# Designing a minibinder against a Macrostomum lignano glutaredoxin domain

The target is a glutaredoxin domain-containing protein from the flatworm Macrostomum lignano, and the sequence used here may be just one domain of it.

Target sequence: MSLRIFVSSTSGSMKIKEQQAYIKRILDGLGLAYEEIDISDPKNAEAKAEMQEAAKTHSKSVVPPHLLRDNNYIGDGQDFYDAVEDDNIEVFLQVPGAKEKKIEPLEKGGSDENDTEKVPQD

The binder is a helical miniprotein of 65 residues.

Starting design: SIEAFFRELDYQLENFDLDDVYDFFRQEIIQNYKAGKITFSQYERMLRENERRYLRALERRRRNQ

Backbone model:
């Protein structure tokens, strides 16, 4: 149980405030447990640094909101919106047991190395 | 360090939403001052520099339209 949403309570951006509220509304509606971490609170300095490093490692802005599960980066506010629009939110949030709804073919037949171990190969 | 701060600011302004970046870094400067991590003189100078870099980035994007 370690979904964390990182927010800034001091943001002067209406867009950022709306993203943060939207994420919480959707998570509440899905009944998913999460921890909200306000990076503007000095007590959260270590968590803030963790978020910023994870975001930068994934080529994302250091500006909240961001979501992590355990210590794994999940995405930013735009990624969250996109996952909802794609009806893929549970996979995006890495909810245990969630399955992707679309099946992408990965061909059979000669390909060089590939990292997909779950793809059947005959 | 102040140098690292502005190096990161420039990277963020180059790659992400200018208004979001400006606001976030402005709030960072305010919080650092409130926490005693920078002097008032540093605080004032950093606020001006944040705005100057924002305006330069805005002008660059307008030119590239």
């Amino acid at each position: 149980m370690s979904l964390r949403i990182f927010v800034s309570s001091t943001s002067g951006s209406m867009k950022i405030k709306e993203q943060q509220a939207y994420i919480k509304r959707i998570l509440d509606g899905l009944g998913l447990a999460y921890e909200e971490i306000d990076i503007s609170d000095p007590k959260n300095a270590e968590a803030k640094a963790e978020m910023q490093e994870a975001a930068k490692t994934h080529s994302k802005s250091v500006v909240p909101p961001h979501l992590l599960r355990d210590n794994n980066y999940i995405g930013d506010g735009q990624d969250f919106y996109d996952a909802v629009e794609d009806d893929n939110i549970e996979v995006f949030l890495q909810v245990p047991g969630a399955k992707e709804k679309k099946i992408e073919p990965l061909e059979k037949g000669g390909s060089d190395e590939n990292d997909t171990e779950k793809v059947p190969q005959d | 360090s102040i140098e690292a701060f502005f190096r990161e600011l420039d990277y963020q302004l180059e790659n992400f939403d200018l208004d979001d970046v400006y606001d976030f870094f402005r709030q960072e400067i305010i919080q650092n001052y409130k926490a005693g991590k920078i002097t008032f003189s540093q605080y004032e100078r950093m606020l001006r520099e944040n705005e100057r870099r924002y305006l330069r980035a805005l002008e660059r994007r307008r030119r590239n339209q």

The site on the target is made mostly of loops: T10 to S13, a stretch holding I39, S40 and P42, and a longer one from S59 to P64. Nearby helices add K15, I16, K48, Q52 and K56. The starting binder meets this surface with its first two helices and the loop between them.

All structures and binding effects described here come from computer modelling, with none measured in the laboratory. Each variant is built on the best design so far, called the reference, and compared with it. Mutations always refer to the binder.

## Helix 2 and the target's loops

Q: What does N15R/A35L, with one mutation in helix 1 and one in helix 2, do to the starting design?

A: Computed binding goes up, and the variant becomes the reference. Position 15 has no lasting contact with the target as either asparagine or arginine. A35 has none either, but the longer L35 reaches the target's P42, whose ring offers a nonpolar surface for a leucine. The binder's Q31 also gains a hydrogen bond to the backbone of target S40. These new contacts are a plausible source of the gain, but the two mutations arrive together, so neither can be given the credit.

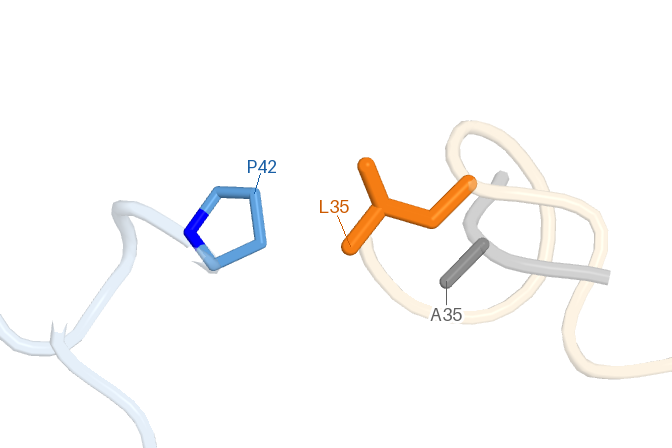
A35L is shown beside target P42, with the old side chain in gray, the new one in orange and the target's residues in blue. Dashes in these pictures mark polar contacts in a single prediction; the text goes by what most predictions agree on, which may be fewer bonds.

Q: How does Q27S, in the middle of helix 2, compare?

A: It raises computed binding and is carried forward. Q27 rests against target T10, whereas the short serine forms a hydrogen bond to the T10 backbone. Elsewhere, binder D20 shifts its packing from target I16 to K15, and binder Q12 gives up a hydrogen bond to target S61. A small polar side chain may let the helix settle more comfortably against this loop.

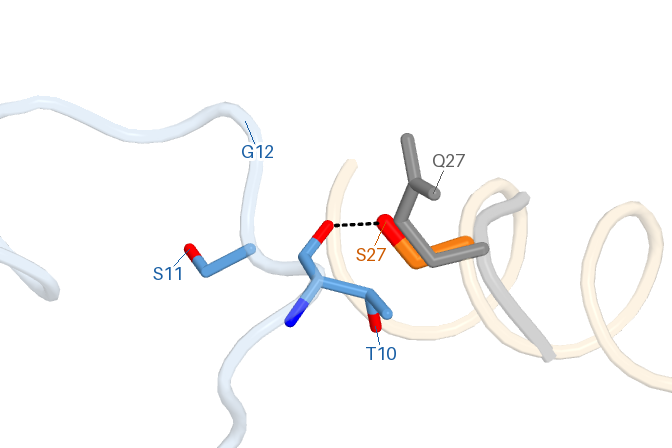
Q27S is shown with target T10, S11 and G12.

Q: What happens with S27N at the same position?

A: Computed binding goes down, so serine stays. Asparagine keeps the hydrogen bond to the backbone of target T10, and binder Q12 regains its bond to target S61, while binder D20 no longer packs against target K15. The bond to T10 therefore cannot be all that matters. Serine outperforms both asparagine and glutamine, which suggests that small size counts here too.

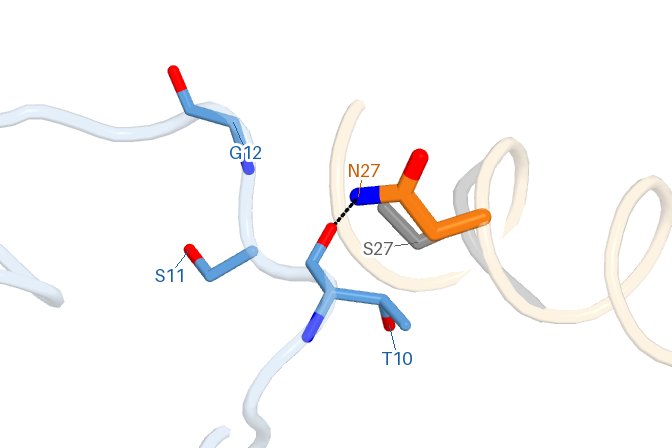
S27N is shown with target T10, S11 and G12.

Q: What is the effect of F25E, also in helix 2?

A: Computed binding drops sharply, and the reference is unchanged. F25 lies against target V62, an aromatic ring on a nonpolar side chain. With glutamate, the model cannot place the binder reliably, so there are no new contacts to read. A likely explanation is that the mutation removes hydrophobic packing and puts a charge where it is costly to shed water.

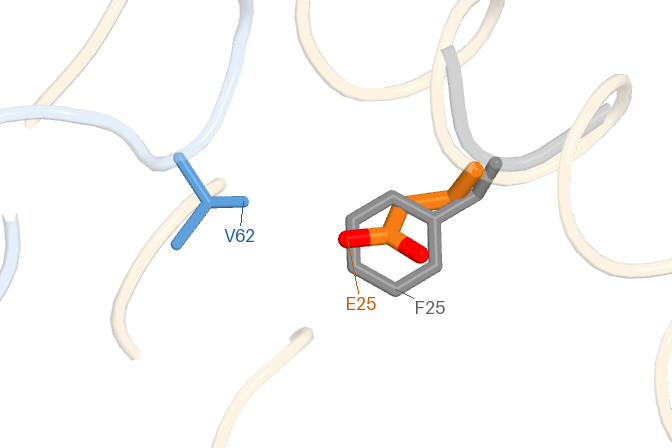
F25E is shown with target V62.

## Helix 1 and the periphery

Q: How does Q12I/L35V, which changes helices 1 and 2 together, fare?

A: Computed binding goes down a long way, and both mutations are dropped. In the reference, Q12 packs against target S61 and V62 and forms a hydrogen bond to the V62 backbone, while L35 touches target P42. The variant has no trustworthy bound arrangement. Isoleucine cannot make the side-chain hydrogen bond, and valine has less reach than leucine, but this pair cannot tell us how much each matters.

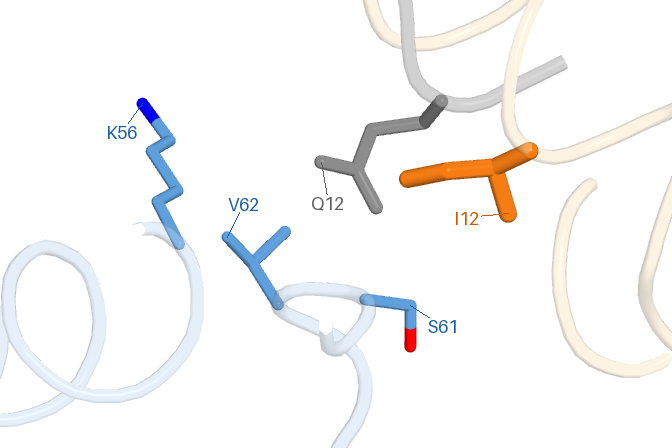
Q12I is shown with target K56, S61 and V62.

Q: What does Q12M do on its own?

A: It lowers computed binding, and glutamine is retained. Methionine still packs against target S61 and V62 and also touches K56, but the hydrogen bond to the V62 backbone is gone. Binder E8 loses its own packing against K56 as well. A flexible side chain of similar length can evidently fill the space, yet seems unable to make up for the missing amide.

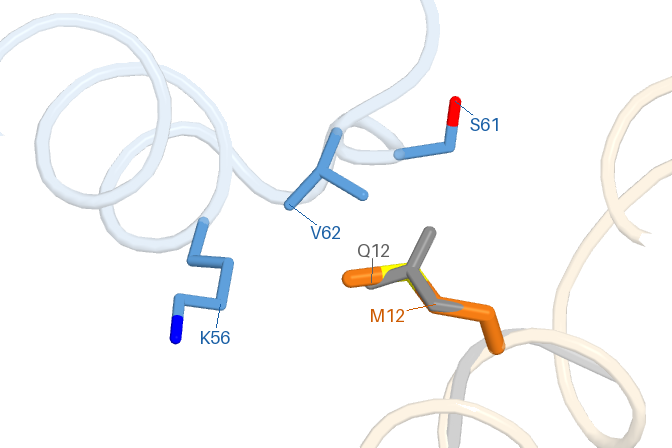
Q12M is shown with target K56, S61 and V62.

Q: What follows from Q31E, toward the end of helix 2?

A: Computed binding falls, so Q31 remains. The glutamine forms a hydrogen bond to the backbone of target S40, while glutamate only grazes T10 and S40. The two side chains have nearly the same shape, but only glutamine normally donates hydrogen bonds. If its partner is the backbone carbonyl, that would explain why glutamate cannot stand in.

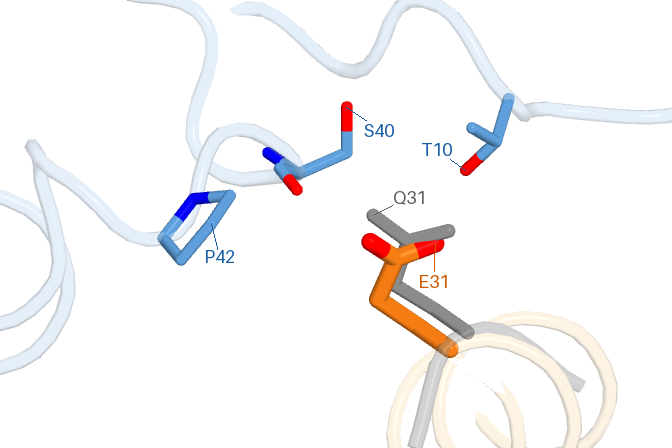
Q31E is shown with target T10, S40 and P42.

Q: What about L55R, in helix 3?

A: Computed binding goes up, making this variant the new reference. Neither leucine nor arginine is in regular contact with the target, so the contacts do not explain the gain. An effect on the binder's own surface or overall charge is possible, but that is only a guess.

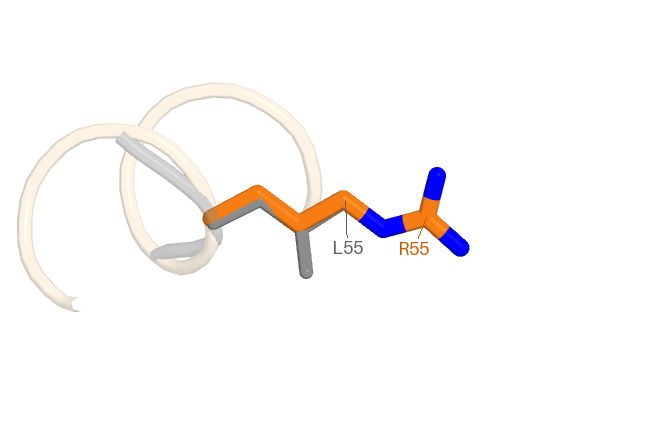
L55R is shown with no target residue close enough to be drawn.

## Polar contacts along the site

Q: How does the design respond to E8Q, in helix 1?

A: There is a large fall in computed binding, and E8 is kept. The glutamate packs against target K56 and forms a salt bridge with it, whereas neutral glutamine merely brushes K56 and V62. Changes also appear far from the mutation. Binder D23 loses its packing and backbone hydrogen bond at target S13, and binder S27 loses its bond to target T10, although binder Q12 gains one to target S61. The salt bridge may help to position the whole binder.

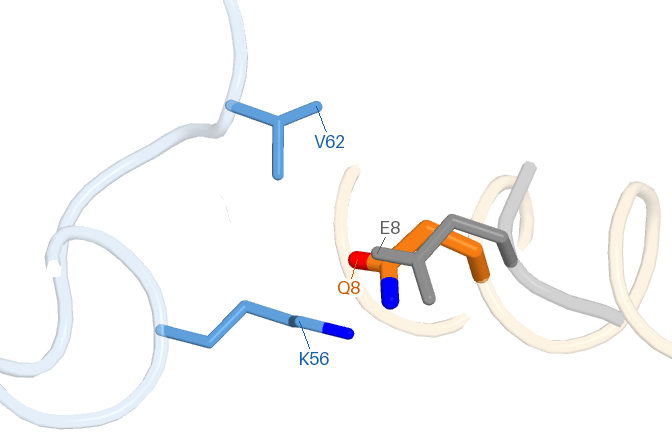
E8Q is shown with target K56 and V62.

Q: What is the result of D20E, near the start of helix 2?

A: Computed binding goes down, and the reference keeps aspartate. D20 both packs against target K15 and forms a salt bridge with it. Glutamate preserves the salt bridge but not the packing, and nearby binder D23 loses its hydrogen bond to target S11 and its packing against S13. Since the charge is the same, the extra methylene group probably disturbs the fit beside this loop.

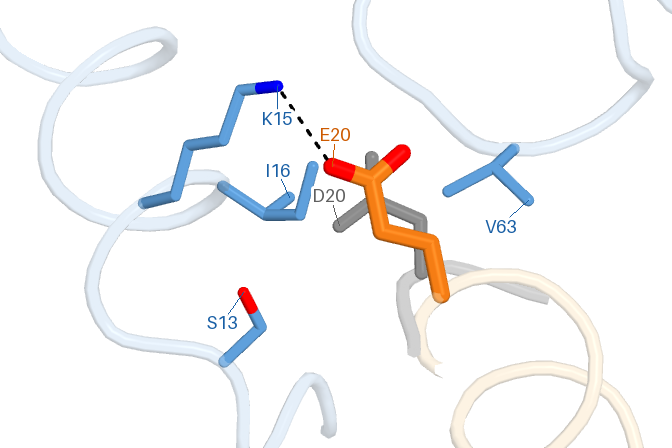
D20E is shown with target S13, K15, I16 and V63.

Q: And D23Q, one turn further along the helix?

A: This mutation reduces computed binding and is not kept. In the reference, D23 forms hydrogen bonds to target S11 and to the backbone of G12 and S13, and it packs against those last two residues. Glutamine makes only glancing contact with G12 and S13. A short carboxylate is well suited to accepting bonds from a loop's backbone amides and serine hydroxyls, and a longer, neutral side chain probably matches that arrangement less well.

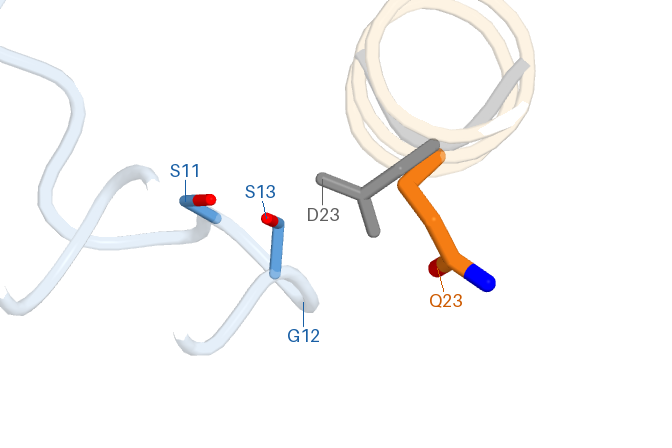
D23Q is shown with target S11, G12 and S13.

## Around the target's S59 to P64 loop, and helix 3

Q: What does F16Q do in the loop between helices 1 and 2?

A: Computed binding falls steeply, so F16 stays. Its ring lies across target S59, K60 and S61, and with glutamine the model finds no dependable placement for the binder. Although these target residues are polar, their backbone and the hydrocarbon part of the lysine offer a surface for packing. A broad, rigid ring probably covers it better than a flexible amide.

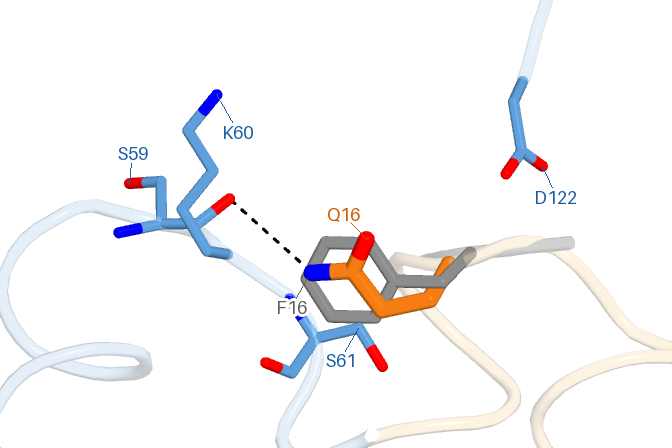
F16Q is shown with target S59, K60, S61 and D122.

Q: Back in helix 1, how does Q12T compare with the reference?

A: It sends computed binding far down and is discarded. Q12 packs against target S61 and V62 and bonds to the V62 backbone, while the threonine variant's position on the target is too uncertain to interpret. Threonine is polar, but it is short and branches close to the backbone, as isoleucine does. Taken with the milder loss for methionine, this suggests that position 12 needs both an unbranched reach and a hydrogen-bonding tip.

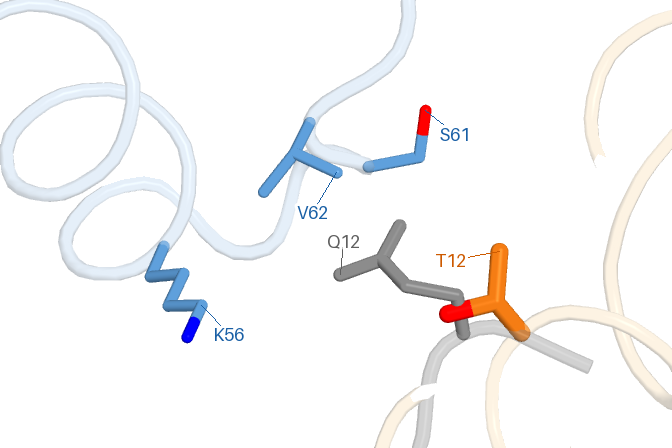
Q12T is shown with target K56, S61 and V62.

Q: What comes of F40Y, in helix 3?

A: Computed binding rises, and the variant takes over as the reference. The mutation keeps the aromatic ring and adds a hydroxyl group. Position 40 has no persistent contact with the target before or after, so the contacts leave this result unexplained.

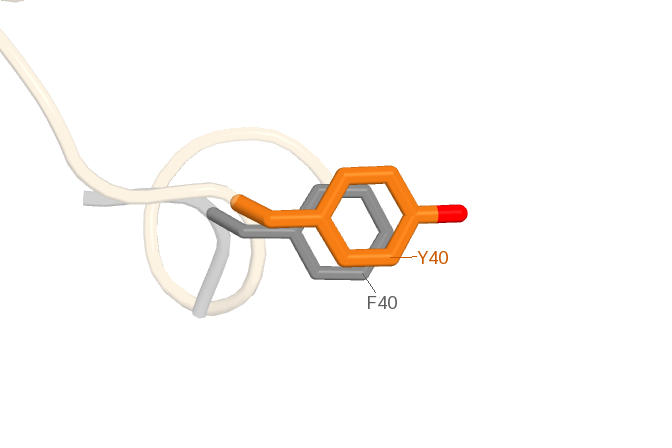
F40Y is shown with no target residue near enough to appear.

Q: How does E28Q, in helix 2, turn out?

A: Computed binding goes down heavily, and glutamate is retained. E28 forms a salt bridge with target K48, and the glutamine variant yields no reliable model of the complex. The swap keeps the size and shape while removing the charge, so the lost attraction to the lysine is the likeliest cause. This echoes the result at binder position 8.

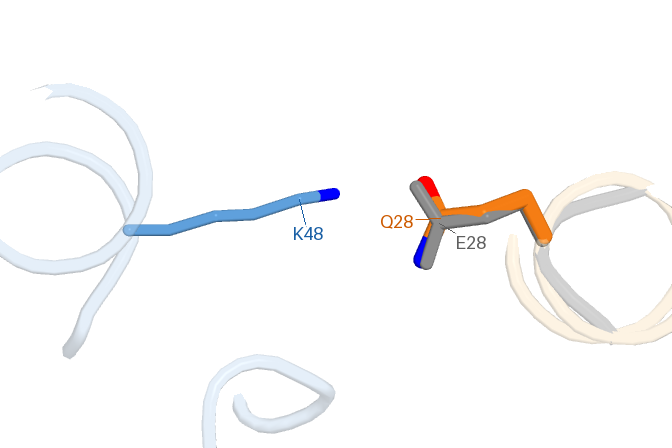
E28Q is shown with target K48, with the variant laid onto the earlier design's pose.

Q: What does F24I, also in helix 2, do?

A: It brings a large drop in computed binding, so the reference stands. F24 nestles among target I39, V62, V63 and P64, a nonpolar cluster at the centre of the site. With isoleucine, the model cannot settle on how the binder sits. Both side chains are hydrophobic, so the site probably depends on the size and flat shape of the ring to span these residues.

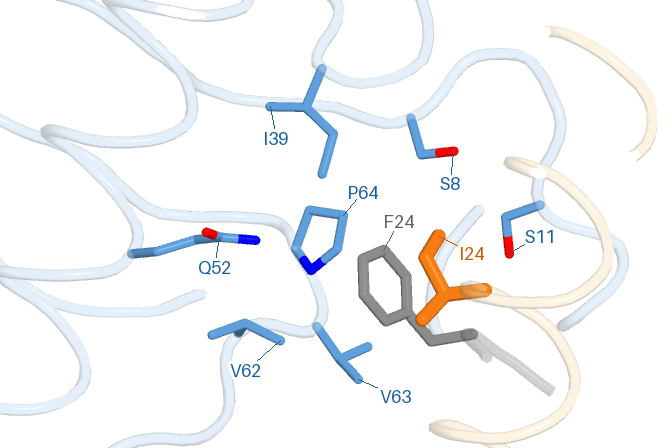
F24I is shown with target S8, S11, I39, Q52, V62, V63 and P64.

## What this target wants from a binder

The best design overall carries N15R/Q27S/A35L/F40Y/L55R. Its computed binding is far above that of the starting design, and its interface is predicted with confidence.

Final design: SIEAFFRELDYQLERFDLDDVYDFFRSEIIQNYKLGKITYSQYERMLRENERRYRRALERRRRNQ

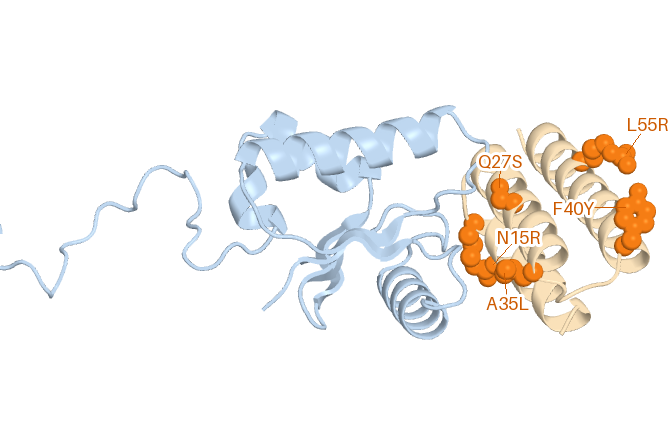
The whole final complex is shown with the target in pale blue, the binder in pale orange and the side chains that differ from the start as orange spheres.

The predictions favor an aromatic core in the binder. F24 fills the patch formed by target I39, V62, V63 and P64, F25 covers target V62, and F16 lies along target S59 to S61. Around this core, they favor acidic side chains facing the target's lysines: E8 for K56, E28 for K48 and the shorter D20 for K15.

The target's loops are best met by polar side chains of the right length. The models prefer binder Q12 for the backbone of V62, Q31 for that of S40, and a small S27 for that of T10. They also prefer aspartate to glutamine at binder position 23, although in the final model D23 only packs against target S13. Binder L35 adds contact with target P42, but its benefit is never separated from that of N15R. R55 and Y40 each improve computed binding without a steady contact, so they offer no clear rule about the site.

The changes to avoid, on these predictions, are replacing the interface phenylalanines with polar or smaller side chains, neutralizing E8 or E28, and exchanging Q12 for a short or nonpolar residue. Even modest swaps, such as lengthening D20 or S27 or putting a negative charge at position 31, send computed binding down.